The target is fimbrin.

Target sequence: MPVDYINNWLRDDEDVQKMLPIDSASDAIFEVVKDGILLCKMINAAVPNTIDRRTINLTKLSLYTKHENCILALNSAKSIGCCIVNIGAEDITKGKEHLILGLLWQVIRIGLFAKIDLAEVPGLVRLLRDGETIEDLRALSPEDLLIRWVNYHLEQDGKTLLIGRNKLIHNSVH

Starting minibinder sequence: MTKSEKLDEVAKHLKEKVDAIDEIGKRAPIPSDLSKEENYLLFEKLFKFFDYFNQYLKILEAEQ

Structure prediction before any mutation:
């Protein structure tokens, strides 16, 4: 599931190609992430040019240089909108599974929303609110348009917003 | 089914996945507080959401 997505997402990255494919039937992902390289590459795949490749320790890895990579990954994840609370570089290097998965969730979500192009959707008029034009909808960010999409359909059942009110969408915008 | 009816059916599935994500996310205030199993459930629902979303877009693009 997330491992299969990662294997496809980074399949052409020269710096991680030797660690791919990660075995999706095992817990291998929690070993592979420990050096911080995969995380840095995922962050750059989600938001291009976030991390300068030259700042990543790619060879001669020690616990210290892996720890540096994990700090870089956590700081960069925060800069692209991830909620980095109660997770530190040591949690990654020690393979703390639920903390690693929570981080992977946030980065993958940002990457998925970055690929959405709702502005080209022919049925867009269904999302209009009173006083709006199609041009107003096309001016929305992909994330805001997706929020509009989901809220429109949720409102048919008396619901108003997504999970955590904005967790699915809000963190990916910033 | 008409194009509009096909779109409404896929939107129902999109709503179901959003509701499932919301229910799982309510179990903890931040993603790192969810269990390993809860995070895997979130991934499952997220990827299915985008699968249905792509289906929605294909129906719109078919247009006739």
């Amino acid at each position: 599931m997330p491992v299969d997505y990662i294997n496809n997402w980074l399949r052409d990255d020269e710096d991680v190609q030797k660690m791919l494919p990660i075995d999706s039937a095992s817990d291998a992902i929690f070993e592979v992430v420990k050096d911080g390289i995969l995380l840095c590459k995922m962050i750059n795949a989600a938001v291009p040019n976030t991390i300068d490749r030259r700042t990543i320790n790619l060879t001669k890895l020690s616990l210290y240089t892996k720890h540096e990579n994990c700090i870089l990954a956590l700081n960069s994840a925060k800069s692209i909108g991830c909620c980095i609370v109660n997770i530190g570089a040591e949690d990654i290097t020690k393979g703390k599974e639920h903390l690693i998965l929570g981080l992977l969730w946030q980065v993958i979500r940002i990457g998925l929303f970055a690929k959405i192009d709702l502005a080209e959707v022919p049925g867009l008029v269904r999302l209009l609110r009173d006083g709006e034009t199609i041009e107003d909808l096309r001016a929305l960010s992909p994330e805001d348009l997706l929020i509009r999409w989901v809220n429109y359909h949720l409102e048919q059942d008396g619901k108003t917003l997504l999970i955590g009110r904005n967790k699915l969408i809000h963190n990916s915008v910033h | 089914m008409t194009k509009s009816e096909k779109l409404d059916e896929v939107a129902k599935h999109l709503k179901e996945k959003v509701d499932a994500i919301d229910e799982i996310g309510k179990r903890a205030p931040i993603p790192s507080d969810l269990s390993k199993e809860e995070n895997y459930l979130l991934f499952e629902k997220l990827f299915k959401f985008f699968d249905y979303f792509n289906q929605y877009l294909k129906i719109l693009e078919a247009e006739q």

All structures and effects described here come from computation, and none has been measured in an experiment.

The first step pairs I30Y, in the binder's loop, with F47E, in its second helix, and is predicted to be deleterious. Tyr30 keeps the contact with target Val85 and adds Cys83. Phe47 lies against the target's Met1, Pro2, Tyr5, Ile108 and Leu112, whereas Glu47 only hydrogen bonds to the Met1 backbone. Losing that nonpolar cover is a likely cost, though the two replacements are not separated.

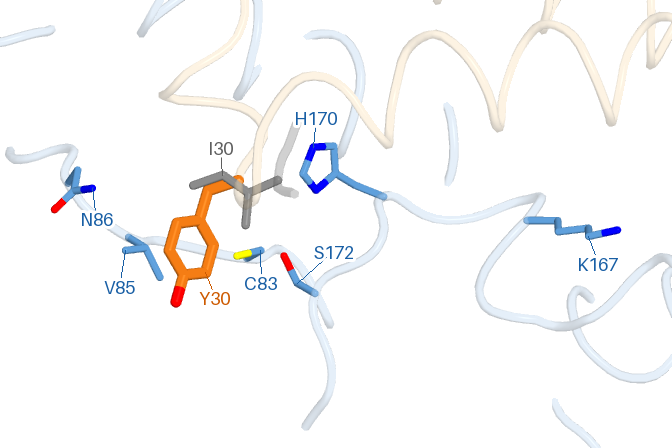
I30Y near target Cys83, Val85 and Asn86, with the old side chain in gray, the new one in orange and target residues in blue. These views use one predicted model apiece and draw its polar contacts as dashes; the text counts only contacts that most of the models share.

E44M with F47R, both in the second helix, is predicted to be strongly deleterious. Binder Glu44 rests against target Met1, beside the Phe47 site, but the variant cannot be placed reliably, so its contacts are unknown. A charged arginine plausibly suits this greasy patch poorly.

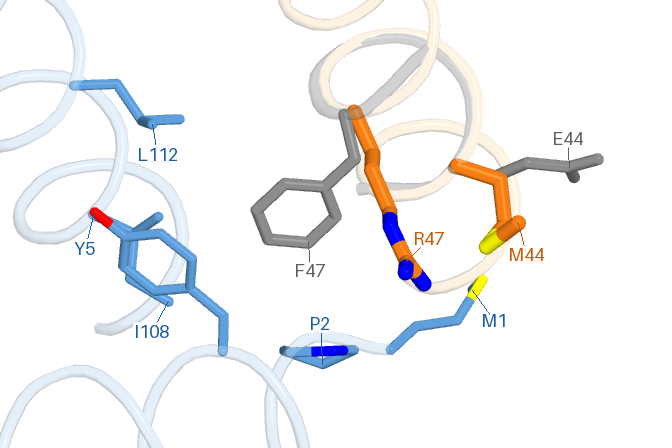
F47R and E44M, overlaid on the earlier design's pose, with target Met1, Pro2, Tyr5, Ile108 and Leu112.

For N39E alone, the prediction is strongly deleterious. Asn39, in the binder's second helix, touches target Leu101, and with glutamate no dependable complex emerges. Burying a charge against leucine, near the target's acidic Glu97, may be the difficulty.

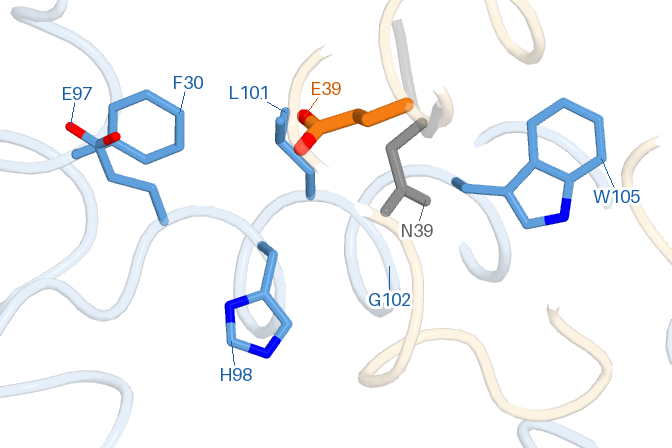
N39E, overlaid on the earlier design's pose, with target Glu97, His98, Leu101 and Trp105.

D22R in the first helix and P31V in the loop are together predicted to be strongly deleterious. Binder Asp22 has no persistent partner, while Pro31 sits against target Gly102, Trp105 and Gln106. The variant's placement is uncertain, so contacts cannot show which replacement is responsible.

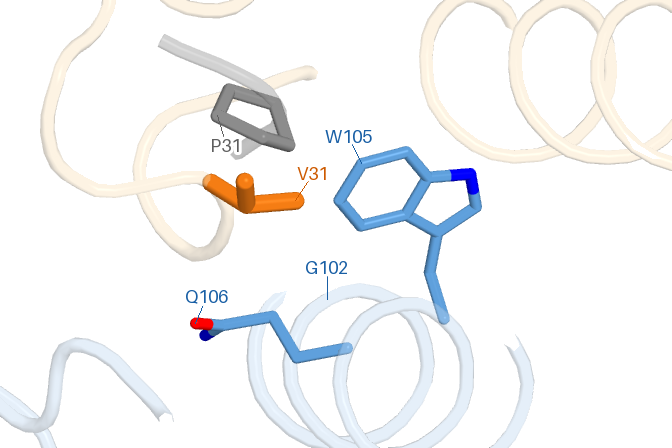
P31V with target Gly102, Trp105 and Gln106.

The single replacement F47I is predicted to be strongly deleterious, leaving no trustworthy binding arrangement. Isoleucine is nonpolar too, so that property alone seems insufficient. A short, branched side chain probably cannot span the target surface from Met1 to Leu112 as the flat ring does.

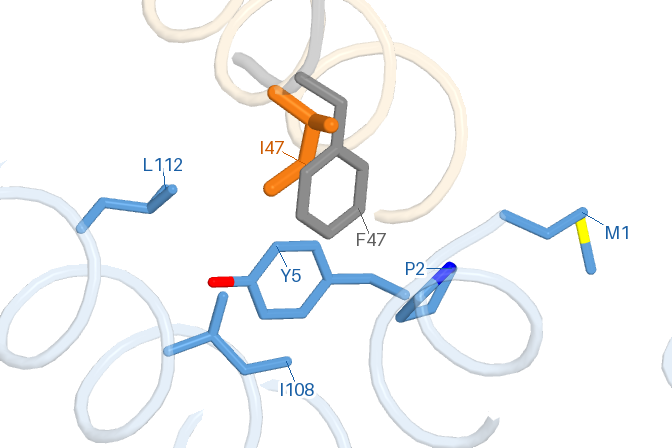
F47I with target Met1, Pro2, Tyr5, Ile108 and Leu112.

Combining S32D with E44Q is predicted to be strongly deleterious. The binder's loop residue Ser32 hydrogen bonds to the backbone of target Val85, and Glu44 meets target Met1. The variant has no reliable placement. Aspartate cannot donate a hydrogen bond as serine can, which is one possible explanation.

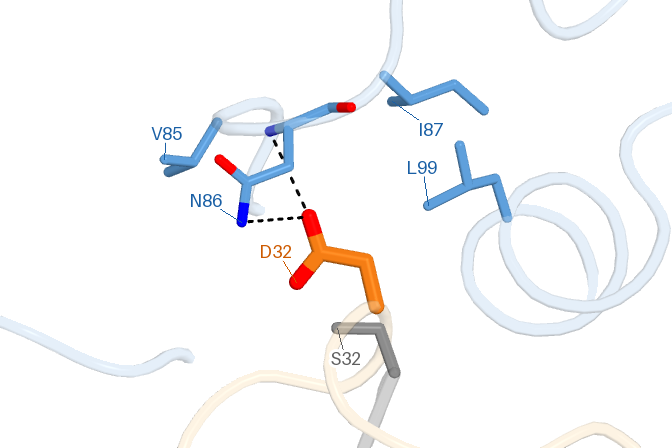
S32D with target Val85, Asn86, Ile87 and Leu99.

N39L is predicted to be strongly beneficial and becomes the running best. Where asparagine reaches only target Leu101, leucine also contacts His98, Gly102 and Trp105. The binder settles into a somewhat different position, with its Phe43 now meeting Leu101 as well. Leucine appears to fill a largely nonpolar hollow above the tiny Gly102, which would also explain why glutamate fares badly here.

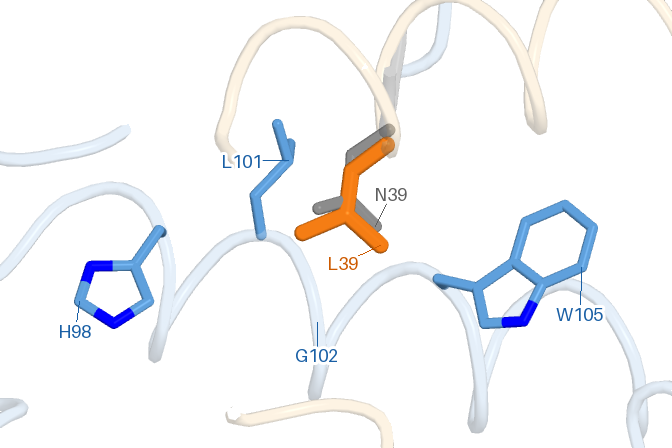
N39L with target His98, Leu101, Gly102 and Trp105.

K15E with F50W is predicted to be deleterious relative to the new running best. In the binder's first helix, Lys15 lies against target Leu154 and Lys159. Glutamate removes the pairing of like charges but gives up both contacts and only grazes Ile147. In the second helix, Trp50 keeps target Leu112 and Ile116 but loses Phe113 and Leu146. Either loss could matter.

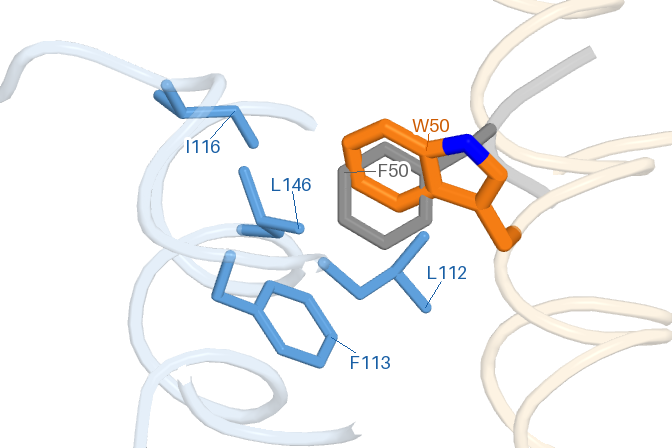
F50W with target Leu112, Phe113, Ile116 and Leu146.

The next step, F43K with F47W, is predicted to be strongly deleterious, and no credible complex results. Binder Phe43 nestles among target Pro2, Leu101, Leu104, Trp105 and Ile108. Lysine would bring a charge into that nonpolar cluster, and tryptophan may be too bulky for the neighboring site.

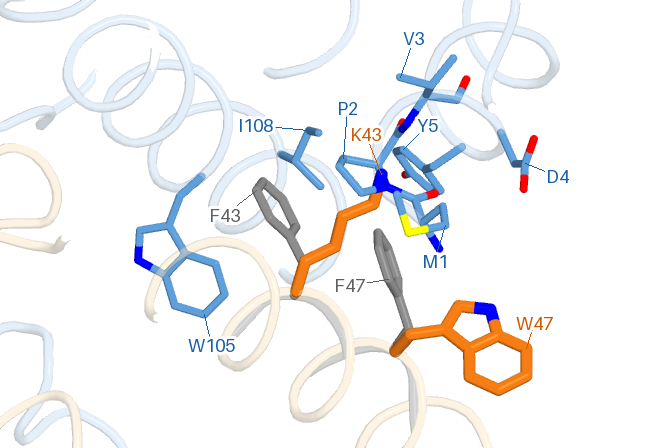
F47W and F43K, overlaid on the earlier design's pose, with target Met1, Pro2, Tyr5, Trp105 and Ile108.

L39I and F47Y together are predicted to be strongly deleterious. Both are chemically modest, yet the binder can no longer be positioned with any certainty. Isoleucine's branching might fit poorly against target Leu101 and Gly102, or tyrosine's hydroxyl might be unwelcome near target Ile108 and Leu112.

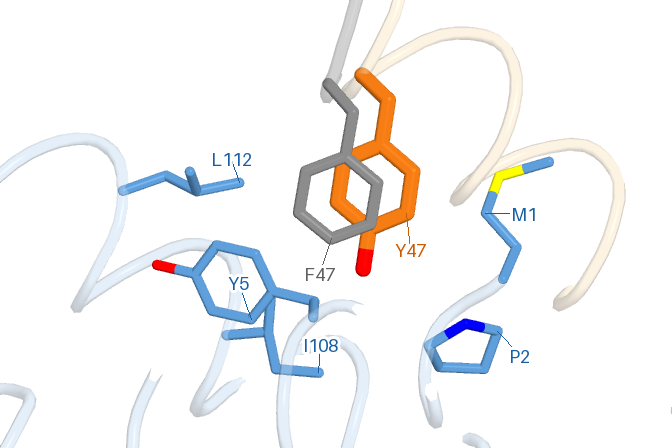
F47Y with target Met1, Pro2, Tyr5, Ile108 and Leu112.

For L14G with F47L, the predicted effect is strongly deleterious. Leu14 in the binder's first helix rests on target Trp149, which glycine hardly reaches, and glycine also tends to weaken helices. Leu47 retains only target Tyr5 from the phenylalanine's contacts. The binder shifts, and its Leu39 loses target Trp105.

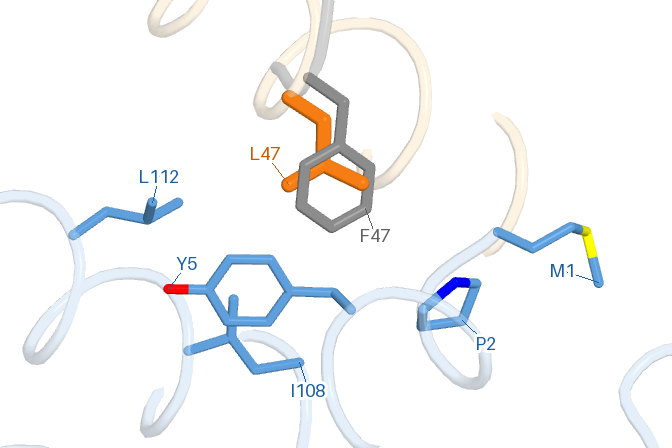
F47L with target Met1, Pro2, Tyr5, Ile108 and Leu112.

K17Y with P31V is predicted to be beneficial, and both are carried forward. Lys17 in the binder's first helix has no lasting contact, but Tyr17 lies against target Trp105, Phe113 and Glu143 and hydrogen bonds to Arg109 and Glu143. A ring with a hydroxyl suits such a mixed surface. Val31 keeps target Gln106 and exchanges Cys83 for Gly102, while binder Ser4 gains hydrogen bonds to target Asp157 and Lys159. The tyrosine is a plausible source of the gain, but is not tested alone. Valine, earlier paired with D22R, is evidently acceptable in this setting.

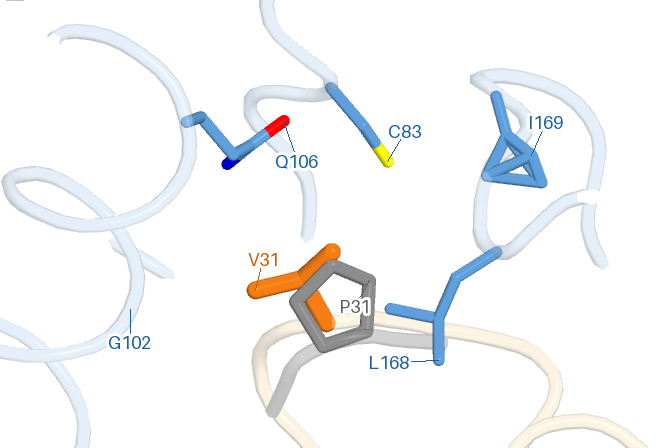
P31V with target Cys83, Gly102 and Gln106.

A11I with F50Y is predicted to be neutral, so the running best stands. In the binder's first helix, Ile11 adds target Val150 to alanine's contact with Leu154. Tyr50 holds target Leu112 and Ile116 but loses Phe113. The effects may cancel, or both may be small.

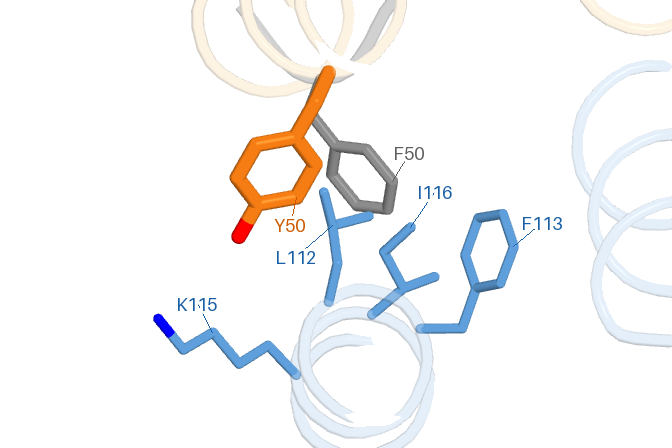
F50Y with target Leu112, Phe113, Lys115 and Ile116.

Pairing L34K with F53L is predicted to be strongly deleterious. In the binder's loop, Leu34 contacts target Leu168, whereas lysine merely brushes His98. In the second helix, Leu53 keeps target Ile116 and Leu146 but lacks phenylalanine's contact with Trp149. The binder moves and loses the hydrogen bond from its Ser4 to target Asp157, so the damage seems to extend beyond the replaced positions.

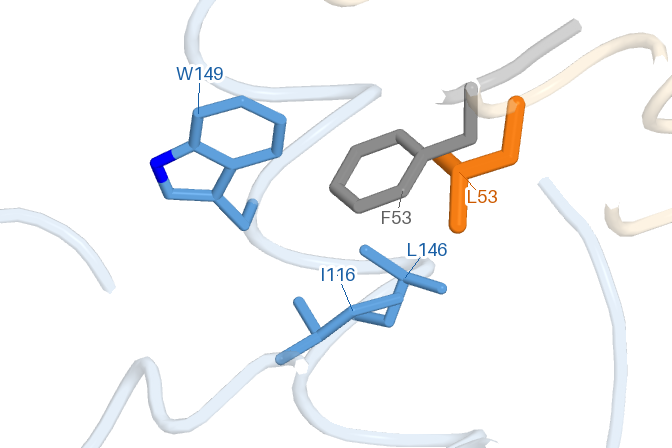
F53L with target Ile116, Leu146 and Trp149.

A28H with Y40D comes out neutral in the prediction and is not kept. Binder loop position 28 stays clear of the target with either side chain. Tyr40, in the second helix, touches target Pro2 and Leu101, while aspartate has no regular partner. These tyrosine contacts therefore appear dispensable.

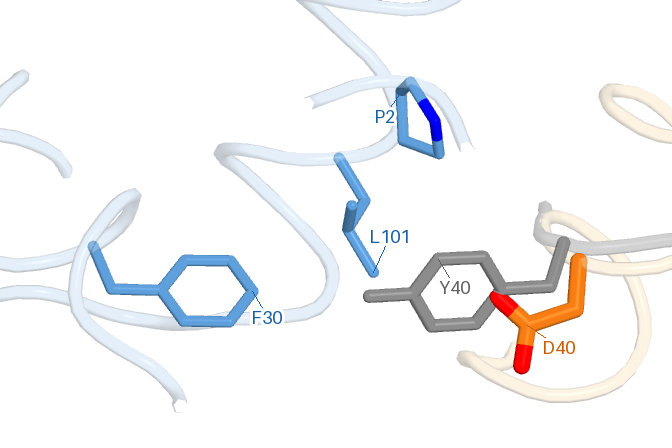
Y40D with target Pro2, Phe30 and Leu101.

I30N with L39F is likewise predicted to be neutral and is set aside. Asn30 gives up the binder loop's nonpolar contact with target Val85. Phe39 meets target Leu101, Gly102 and Trp105 just as leucine does, suggesting that the hollow accepts a larger nonpolar group.

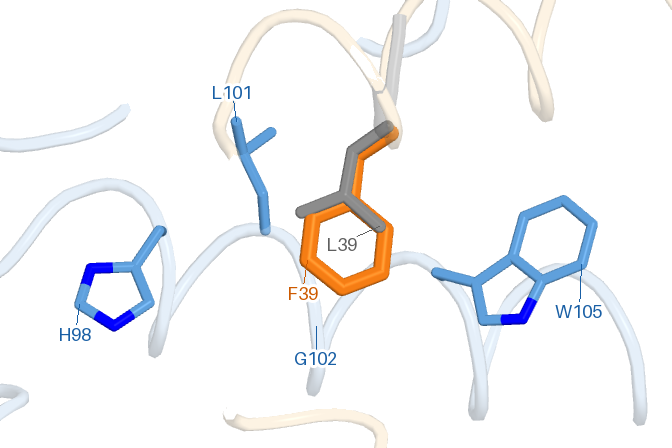
L39F with target His98, Leu101, Gly102 and Trp105.

I21L and G25Q, both in the binder's first helix, are predicted to be beneficial and join the running best. Position 21 switches from target Leu168 to Glu143, and position 25 trades a faint contact with Leu168 for one with Arg165. Binder Val18 now reaches target Glu143 and Ile147, and binder Asp22 forms a salt bridge with Arg165, although Tyr17 loses target Arg109 and Phe113. Both new residues favor helices more than the old ones, so the gain may come from a steadier, better seated helix.

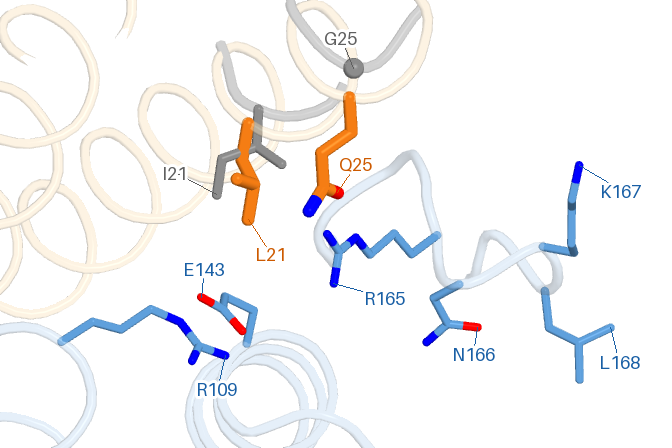
I21L and G25Q with target Arg109, Glu143, Arg165 and Leu168.

I30L alone is predicted to be neutral and is not retained. Isoleucine rests against target Val85, while leucine only skims Cys83, Val85 and Asn86. As with asparagine, a looser fit at this loop position seems to cost little.

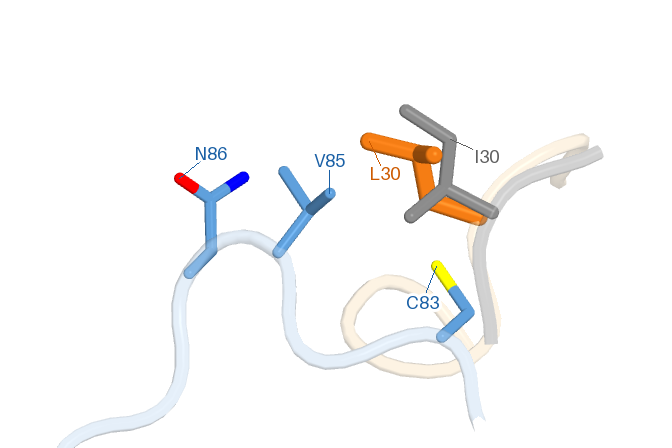
I30L with target Cys83, Val85 and Asn86.

For L34W with F50A the prediction is neutral, leaving the running best unchanged. Binder Leu34 now scarcely meets target His98, whereas Trp34 lies against target Trp105. Ala50 keeps target Leu112 but loses Phe113 and Ile116. The new aromatic contact may offset that loss, or Phe50 may matter less than its contacts suggest.

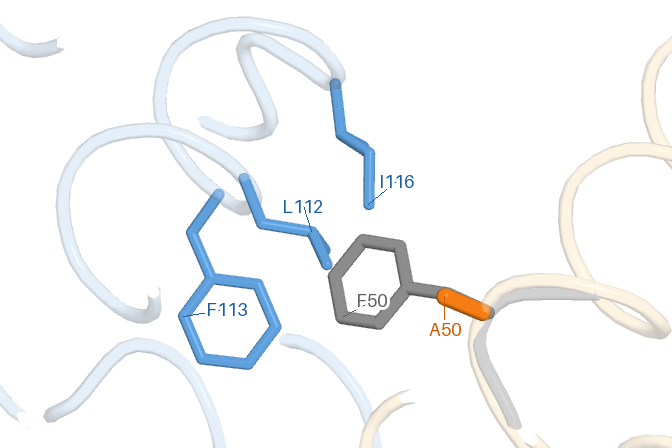
F50A with target Leu112, Phe113 and Ile116.

The best design overall carries K17Y, I21L, G25Q, P31V and N39L. It is predicted to be much better than the start, with a confidently modelled interface.

Final sequence: MTKSEKLDEVAKHLKEYVDALDEIQKRAPIVSDLSKEELYLLFEKLFKFFDYFNQYLKILEAEQ

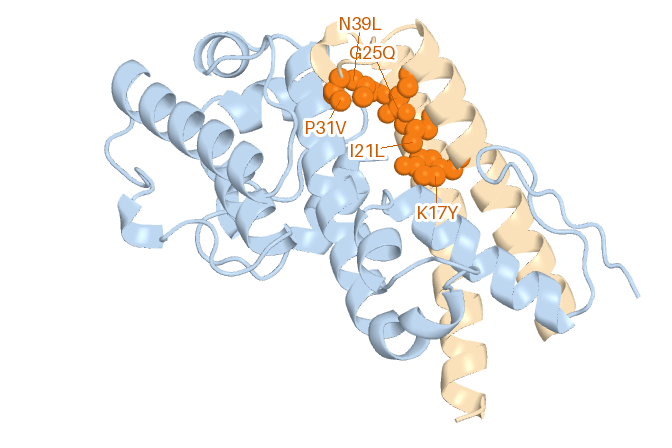
The whole final complex, with the target in pale blue, the binder in pale orange and side chains that differ from the start as orange spheres.

The predictions favor a binder whose second helix presents a nonpolar face to fimbrin. The clearest gain comes from leucine at binder position 39, against target Leu101, Gly102 and Trp105. Phenylalanine appears acceptable there, while asparagine is poorer and glutamate should be avoided. Position 47 favors phenylalanine, spanning target Met1, Pro2, Tyr5, Ile108 and Leu112. Every variant that replaces it does worse, although only isoleucine is tested alone. Phe43, Phe53, Leu14 and the hydrogen-bonding Ser32 also seem worth keeping, on evidence from paired replacements.

In the binder's first helix, the predictions favor Tyr17 and Leu21 against target Glu143, a helix-forming residue at 25, and an acidic Asp22 facing target Arg165. Binder positions 28, 30, 40 and 50 look more tolerant, though the variant with tryptophan at 50 does worse. Above all, the predictions argue against putting charges at binder positions 39, 43 and 47, or changing the size and shape of the ring at 47.